Nanobody variants against a bacterial DUF2442 domain-containing protein

A tryptophan in a loop is the most distinctive residue of the site examined here, on a bacterial DUF2442 domain-containing protein. All structures and binding effects described below are computed predictions, not measurements.

Target sequence: MILHVTDAKHLQDYQIWLKFNDDAEGVVDLSKELWGGMFEPLKDLSLFSQVKLDTELDTIVWPNGADLAPEFLHELLQQSQGTQHV

Starting nanobody sequence: EVQLVESGGGLVQPGGSLTLSCAASGFTVSDYANAWYRQAPGKKRELVAGIDLGGITHYMDSVKGRFTISRDNAKNSVYLQMNSLRAEDTAVYYCATYKYLITGGRVRLAYRLWGQGTLVTVSS

Backbone model:
């Protein structure tokens, strides 16, 4: 199954609620991931809060052209729920 | 084959120093962002230090001033110099490379590639 983000909502600070096509859902905290390159500007909450679900890319995107793959986001969700993958 | 292999871990006394190495094969480390993570027993894996494509470094607060991340492009390797080590620095240290996909002005962080880890024990 190709993994897709099917729903997303910015909550507060750097937290985003996500839902995936495998029915996984929950909140990820991106505060430790916003470094380097096109991701550094996302530390500005006025830009971060403009995150949206892009139904062509099937993931969340920001206006500056940064996005995060569904697989990366799913890994973060698993880690936040106490499930670990290596 | 694409690999990251860490080395340089060991037993060291508090206040001591170690240099960790991460040798990459199958790709060029300077084309990507690189990071060191650590995982202590019973804890989640946490970012320690990162270096981006432009060579700009980032550190967690508890290691600032003590740890230094660097790259050696001739050896295709990433390093973590650890000074003034403390017991709480005891962990398995992992090298990571961030795979980006670039298309028409868009940059996707696709996944992280992990090494197998090297153990650092800080104990008297």
């Amino acid at each position: 199954m190709i993994l897709h983000v099917t729903d997303a909502k910015h909550l507060q600070d750097y937290q985003i609620w996500l839902k995936f096509n495998d029915d996984a859902e929950g909140v990820v905290d991106l505060s430790k991931e916003l470094w380097g390159g096109m991701f550094e500007p996302l530390k500005d909450l006025s830009l971060f809060s403009q995150v949206k679900l892009d139904t062509e890319l099937d993931t969340i995107v920001w206006p500056n052209g940064a996005d995060l793959a569904p697989e990366f986001l799913h890994e973060l969700l698993q880690q936040s729920q106490g499930t670990q993958h290596v | 084959e694409v690999q990251l292999v860490e080395s340089g871990g060991g037993l060291v006394q508090p206040g001591g120093s170690l240099t960790l190495s991460c040798a990459a094969s199958g790709f060029t480390v300077s084309d990507y962002a690189n990071a060191w993570y650590r995982q202590a027993p019973g804890k989640k894996r946490e970012l320690v230090a990162g270096i981006d494509l432009g060579g700009i470094t980032h550190y967690m607060d508890s290691v600032k001033g003590r740890f230094t991340i660097s790259r050696d492009n001739a050896k295709n390797s990433v390093y973590l110099q650890m000074n003034s080590l403390r017991a709480e620095d005891t962990a398995v240290y992992y090298c990571a490379t961030y795979k980006y996909l670039i298309t028409g002005g868009r940059v996707r962080l696709a996944y992280r590639l992990w090494g197998q880890g090297t153990l650092v024990t800080v104990s008297s």

Residues are numbered sequentially along each chain, not by an antibody scheme. In the starting model, target W35 is surrounded by binder A33, A35, L47, H58 and Y98. The binder's CDR3 loop runs alongside a target strand, with V107 and L109 forming backbone hydrogen bonds to target G65, D67 and A69. Every change is made in the binder and compared with the parent, the best design up to that point.

The Y100E variant's engagement with the target likely fades sharply. In the parent, this CDR3 tyrosine rests against target F39, whereas the variant has no reliable bound arrangement. A charged carboxylate is probably a poor substitute for a ring beside phenylalanine.

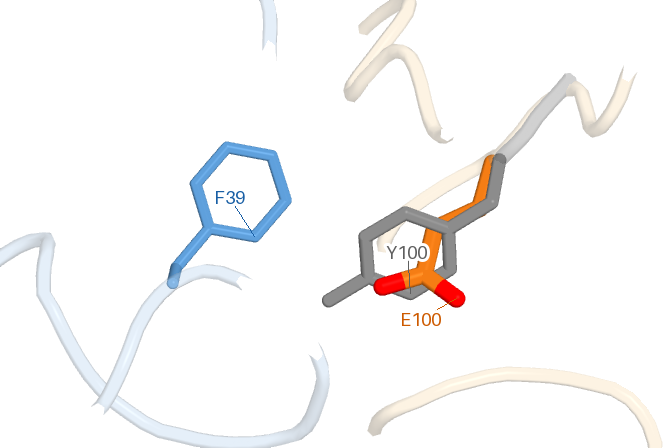
Y100E beside target F39, with the old side chain in gray, the new one in orange and the target in blue. Only one of the repeated predictions is pictured each time, with dashes for its possible hydrogen bonds; some don't hold up in repeat predictions, and the text doesn't count them.

Consider R108N, which is predicted to worsen binding greatly. The CDR3 arginine forms a salt bridge with target D67, lies against A69 and hydrogen-bonds to the L57 backbone. Asparagine lacks both its charge and its reach, which may explain why the variant cannot be placed with confidence.

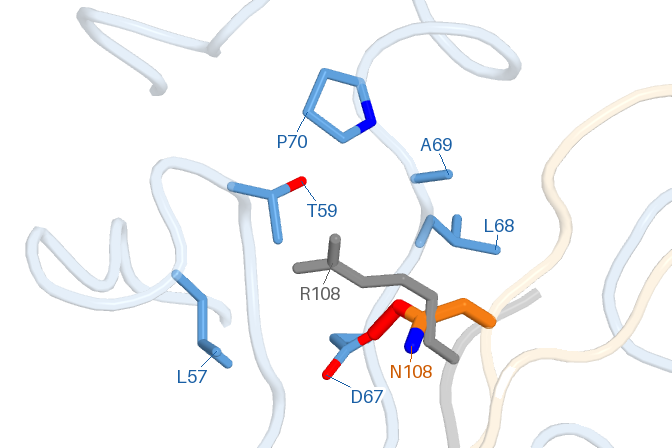
R108N with target L57, D67, A69 and their neighbors.

For D52G, the predicted verdict is an impaired binder. The CDR2 aspartate sits against target G36, and with glycine the docking becomes uncertain. Removing the side chain presumably gives up that contact and may loosen the binder loop.

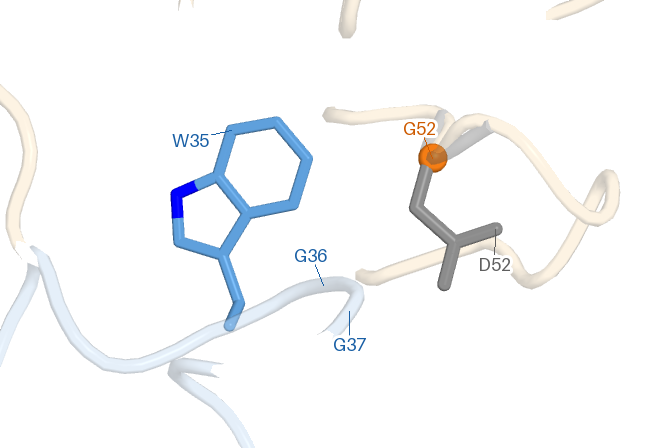
D52G overlaid on the parent's pose, with target W35, G36 and G37.

If R106Q goes ahead, the parent is expected to be much the better binder. This CDR3 arginine contacts target L57 and G65, while glutamine yields no dependable complex. The longer, positive side chain may better suit a patch that also holds the acidic target D67.

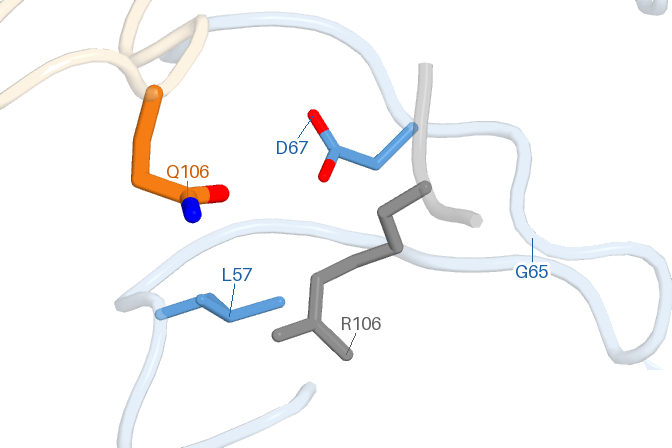
R106Q overlaid on the parent's pose, with target L57, G65 and D67.

The G50I variant's hold on the target likely weakens severely. Glycine in CDR2 only grazes target W35, and isoleucine leaves the binding mode unresolved. There may be too little room beside the indole ring for a branched side chain.

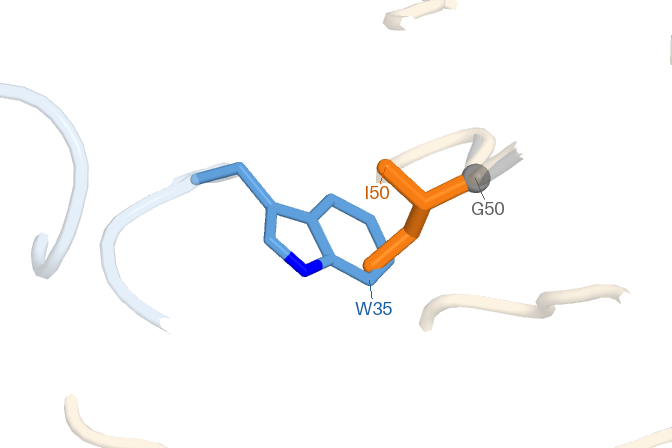
G50I overlaid on the parent's pose, with target W35.

G50V, at the same position, is predicted to worsen binding. Glycine's light contact with target W35 again gives way to an uncertain placement. Valine is smaller than isoleucine and costs less, consistent with crowding.

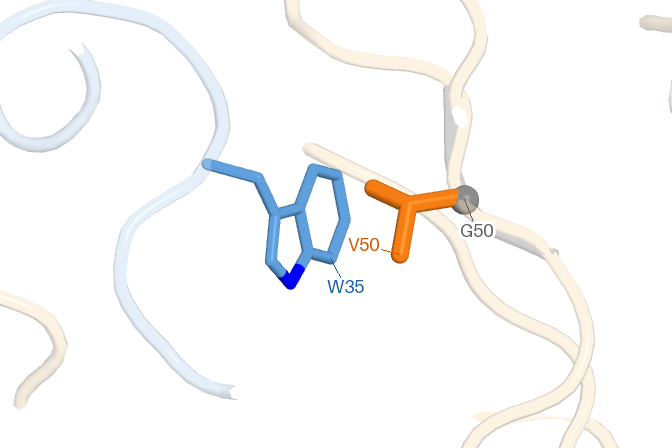
G50V overlaid on the parent's pose, with target W35.

For Y98T, the computed verdict is a severely impaired binder. The CDR3 tyrosine leans on target W35, and the threonine variant finds no convincing fit. This result alone cannot separate the loss of the ring from an effect of threonine's branching on the loop.

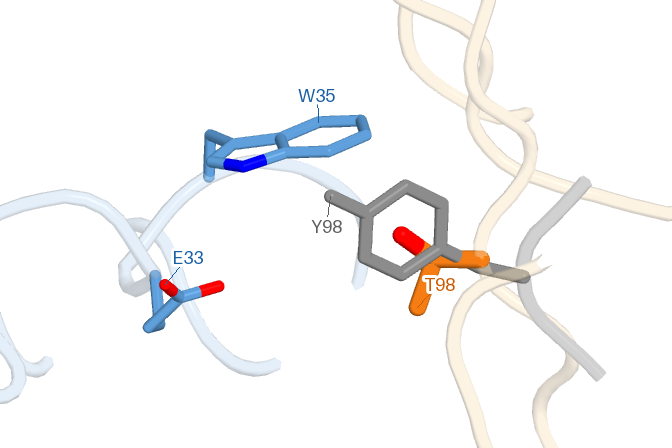
Y98T with target E33 and W35.

If G105D goes ahead, the parent is expected to be outperformed as a binder. Glycine and aspartate at this CDR3 position both merely brush target M38, N64 and G65, so the contacts do not explain the gain. G105D is carried forward.

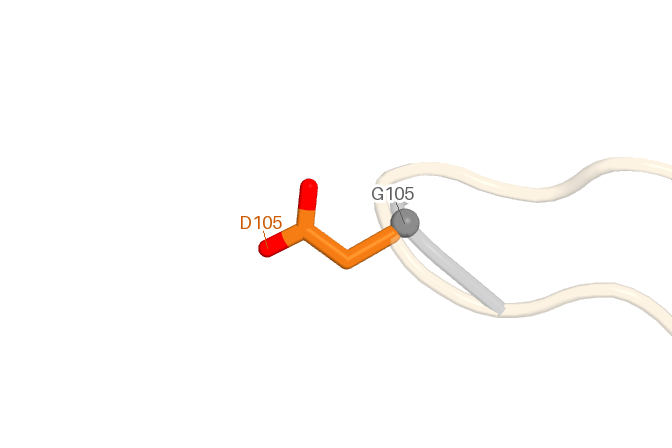
G105D, with no target residue near enough to be drawn.

The H58V variant's engagement with the target likely remains steady. The CDR2 histidine lies against target W35 and G36, and valine keeps only the W35 contact. A small hydrophobic group against the indole appears sufficient in this parent, but the change is not retained.

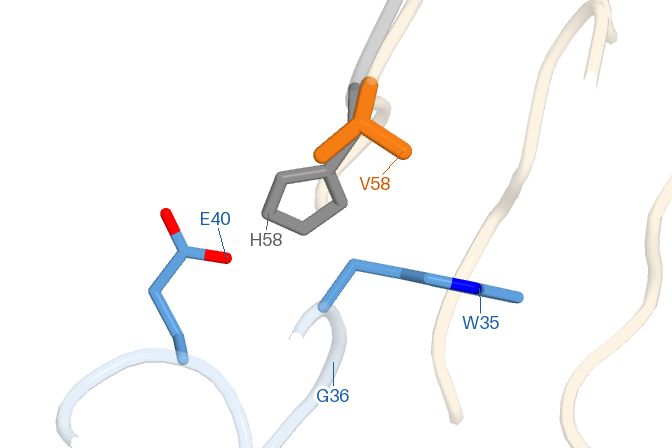
H58V with target W35, G36 and E40.

Consider Y100A, which is modelled to weaken binding greatly. The tyrosine ring that meets target F39 is removed, and no trustworthy pose remains. Since neutral alanine suffers as glutamate does, loss of aromatic packing is the likely common cause.

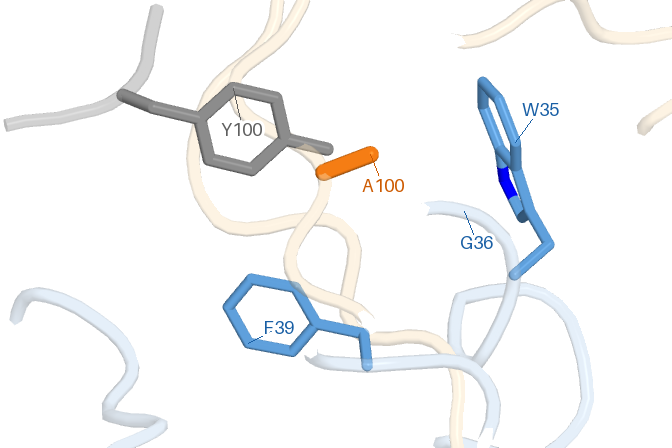
Y100A overlaid on the parent's pose, with target W35, G36 and F39.

For Y98D, the predicted verdict is an improved binder. Tyrosine presses against target W35, whereas aspartate hardly reaches it, so direct contacts do not account for the improvement. The ring appears dispensable, and the earlier Y98T result may reflect threonine itself or the different parent. Y98D joins G105D in the parent.

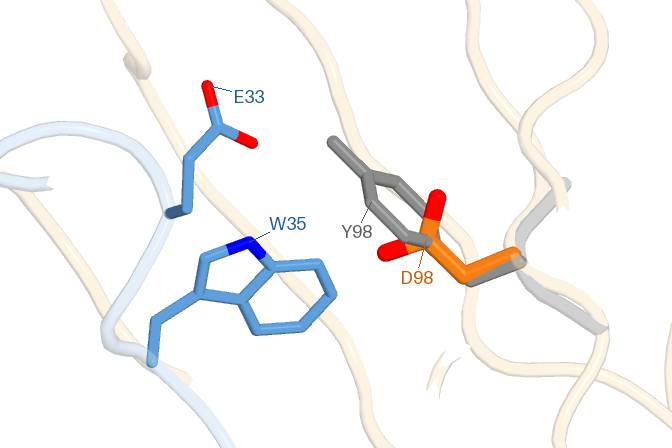
Y98D with target E33 and W35.

With H58G, the parent is expected to remain by far the better binder. Histidine now hydrogen-bonds to target E40 as well as touching W35 and G36, while glycine makes no persistent contact. Taken with the tolerated valine, this suggests that the position needs a side chain able to reach the tryptophan.

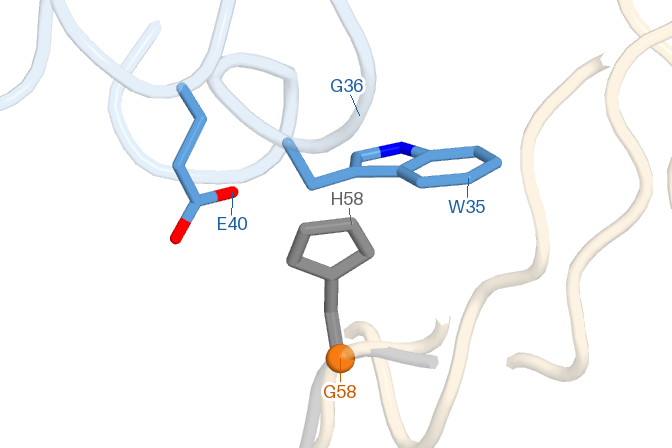
H58G with target W35, G36 and E40.

The A33Y variant's engagement likely falls steeply. The CDR1 alanine fits against target W35, but with tyrosine the complex is poorly defined. A phenol ring probably overfills a space suited to a methyl group.

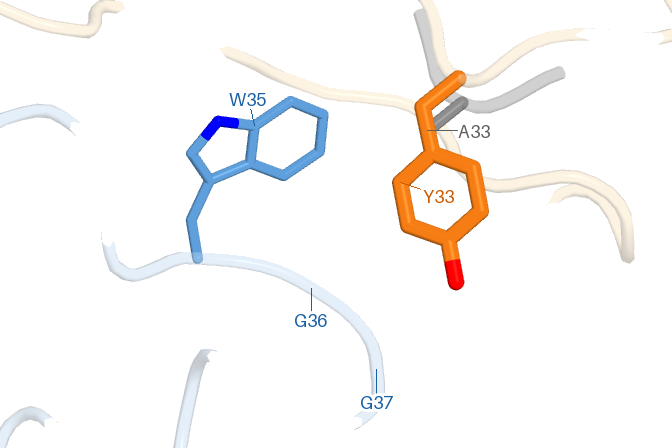
A33Y with target W35, G36 and G37.

Consider R108F, which is predicted to make binding much worse. Arginine still touches target A69 and pairs with D67, whereas phenylalanine gives no reliable docking. Bulk without positive charge seems a poor match for the target carboxylate.

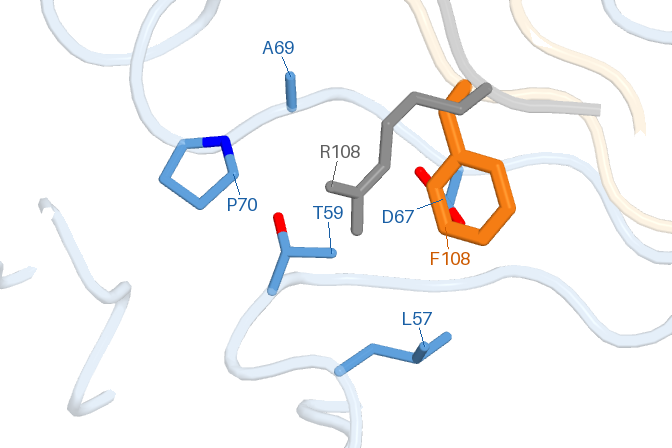
R108F overlaid on the parent's pose, with target D67, A69 and their neighbors.

For R106P, the computed verdict is a heavily impaired binder. In this parent, arginine rests on target L57 and forms a salt bridge with D67, while the variant's placement is uncertain. Proline removes the charge, as glutamine does, and may also distort the adjoining backbone pairing.

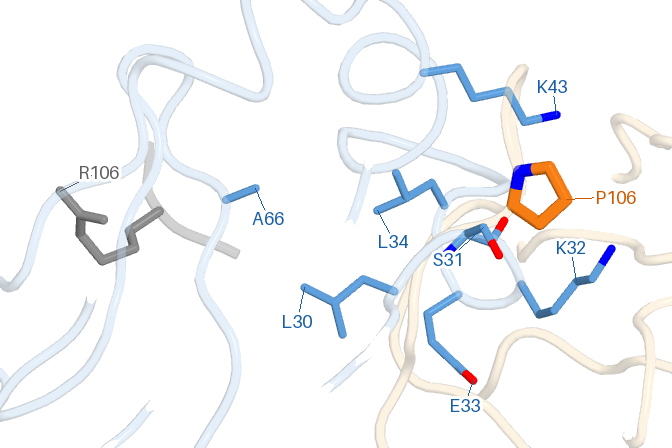
R106P overlaid on the parent's pose, with target L30 to L34, K43 and A66.

If R108K goes ahead, the parent is expected to bind far better than the variant. Lysine keeps the charge that pairs with target D67, yet no clear binding mode emerges. Arginine's flat guanidinium group may supply a hydrogen-bond geometry and packing surface that an amine cannot.

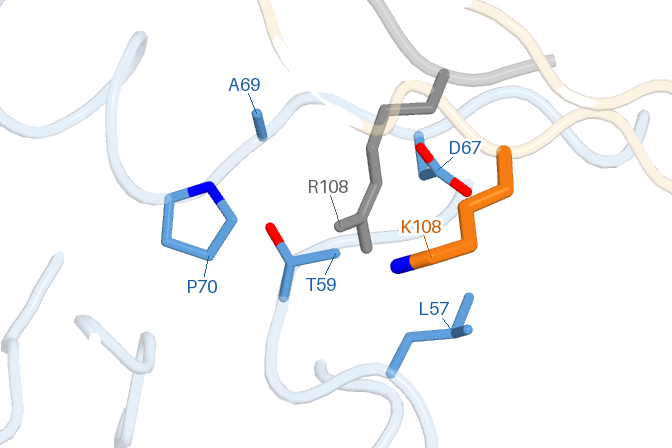
R108K with target D67, A69 and their neighbors.

The R108S variant's grip on the target likely fades greatly. Serine hydrogen-bonds to target D67, but the salt bridge and the packing against D67 and A69 are lost. The substitutions at this position together suggest that arginine's length, shape and charge act in concert.

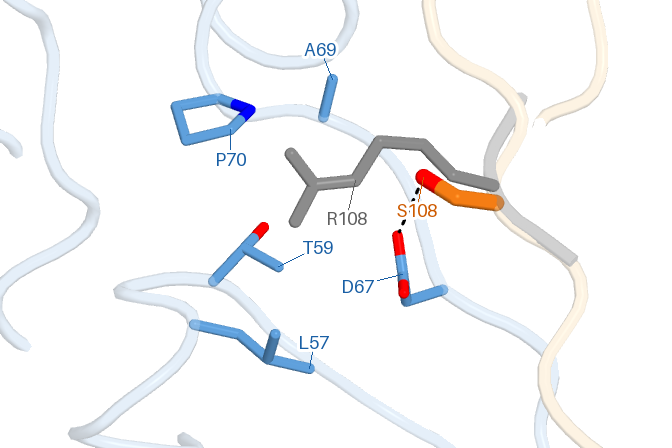
R108S with target D67, A69 and their neighbors.

Consider V107H, which is modelled to worsen binding sharply. The CDR3 valine nestles against target M38 while its backbone bonds to G65 and D67, and histidine leaves the pose in doubt. The larger, more polar ring may fit the methionine poorly and disturb that pairing.

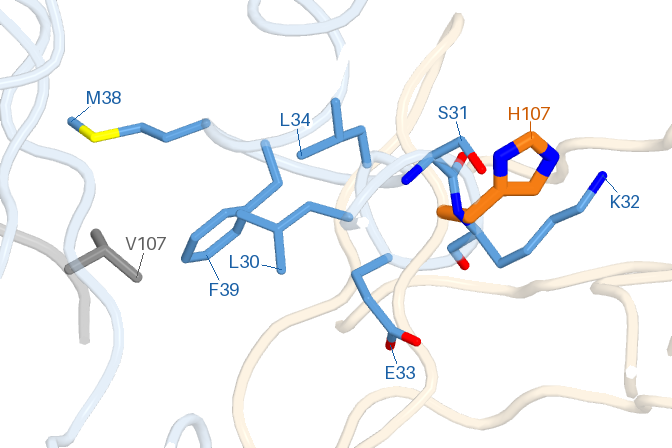
V107H overlaid on the parent's pose, with target L30 to L34, M38 and F39.

For A110L, the predicted verdict is an improved binder. Both alanine and leucine at this CDR3 position only skim target A69 and F72. Leucine offers more nonpolar surface, but the contacts show no clear reason for the gain. The change is kept.

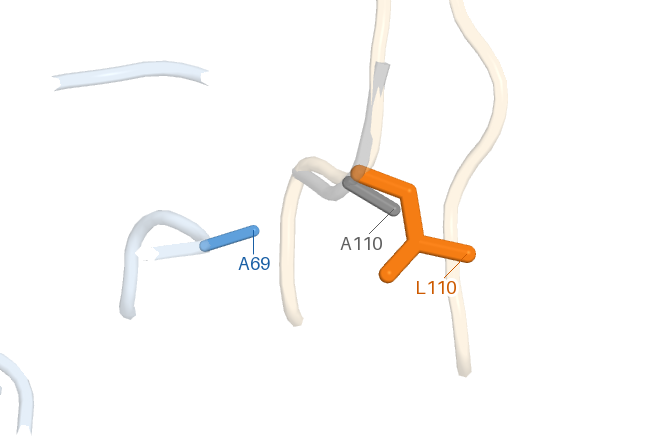
A110L with target A69.

The best design overall combines Y98D, G105D and A110L and is predicted to bind far better than the start. Its interface is modelled with moderate confidence. Binder framework residue Y37 now hydrogen-bonds to target W35, binder D52 bonds to the backbone of target G37, and binder R112 forms its salt bridge with target E33 instead of E75.

Final nanobody sequence: EVQLVESGGGLVQPGGSLTLSCAASGFTVSDYANAWYRQAPGKKRELVAGIDLGGITHYMDSVKGRFTISRDNAKNSVYLQMNSLRAEDTAVYYCATDKYLITGDRVRLLYRLWGQGTLVTVSS

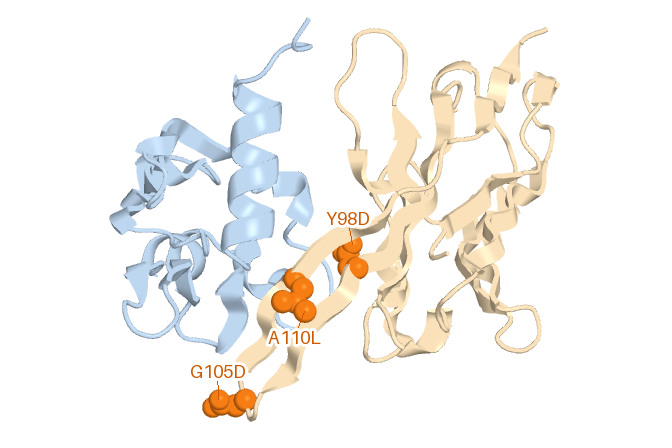
The final complex, with the target in pale blue, the binder in pale orange and side chains that differ from the start as orange spheres.

The predictions favor a close-fitting pocket around target W35, lined by binder A35, Y37, L47 and H58, with valine tolerated at 58 in the parent tested. Binder positions 33 and 50 do best kept small. Further along the same target loop, the models prefer binder D52 against G36 and G37, and the aromatic binder Y100 against neighboring F39.

Along the target strand, the predictions favor arginine at binder positions 106 and 108 to pair with target D67, and a compact hydrophobic valine at 107 against target M38. Binder L109, which is not varied, continues the backbone pairing and covers target F39, L68 and F72. Aspartate at binder positions 98 and 105 and leucine at 110 are preferred at the margins of the interface, for reasons the contacts leave open. The models argue against crowding the tryptophan, stripping the side chains from binder positions 52, 58 or 100, and replacing either of these arginines, even with lysine at 108.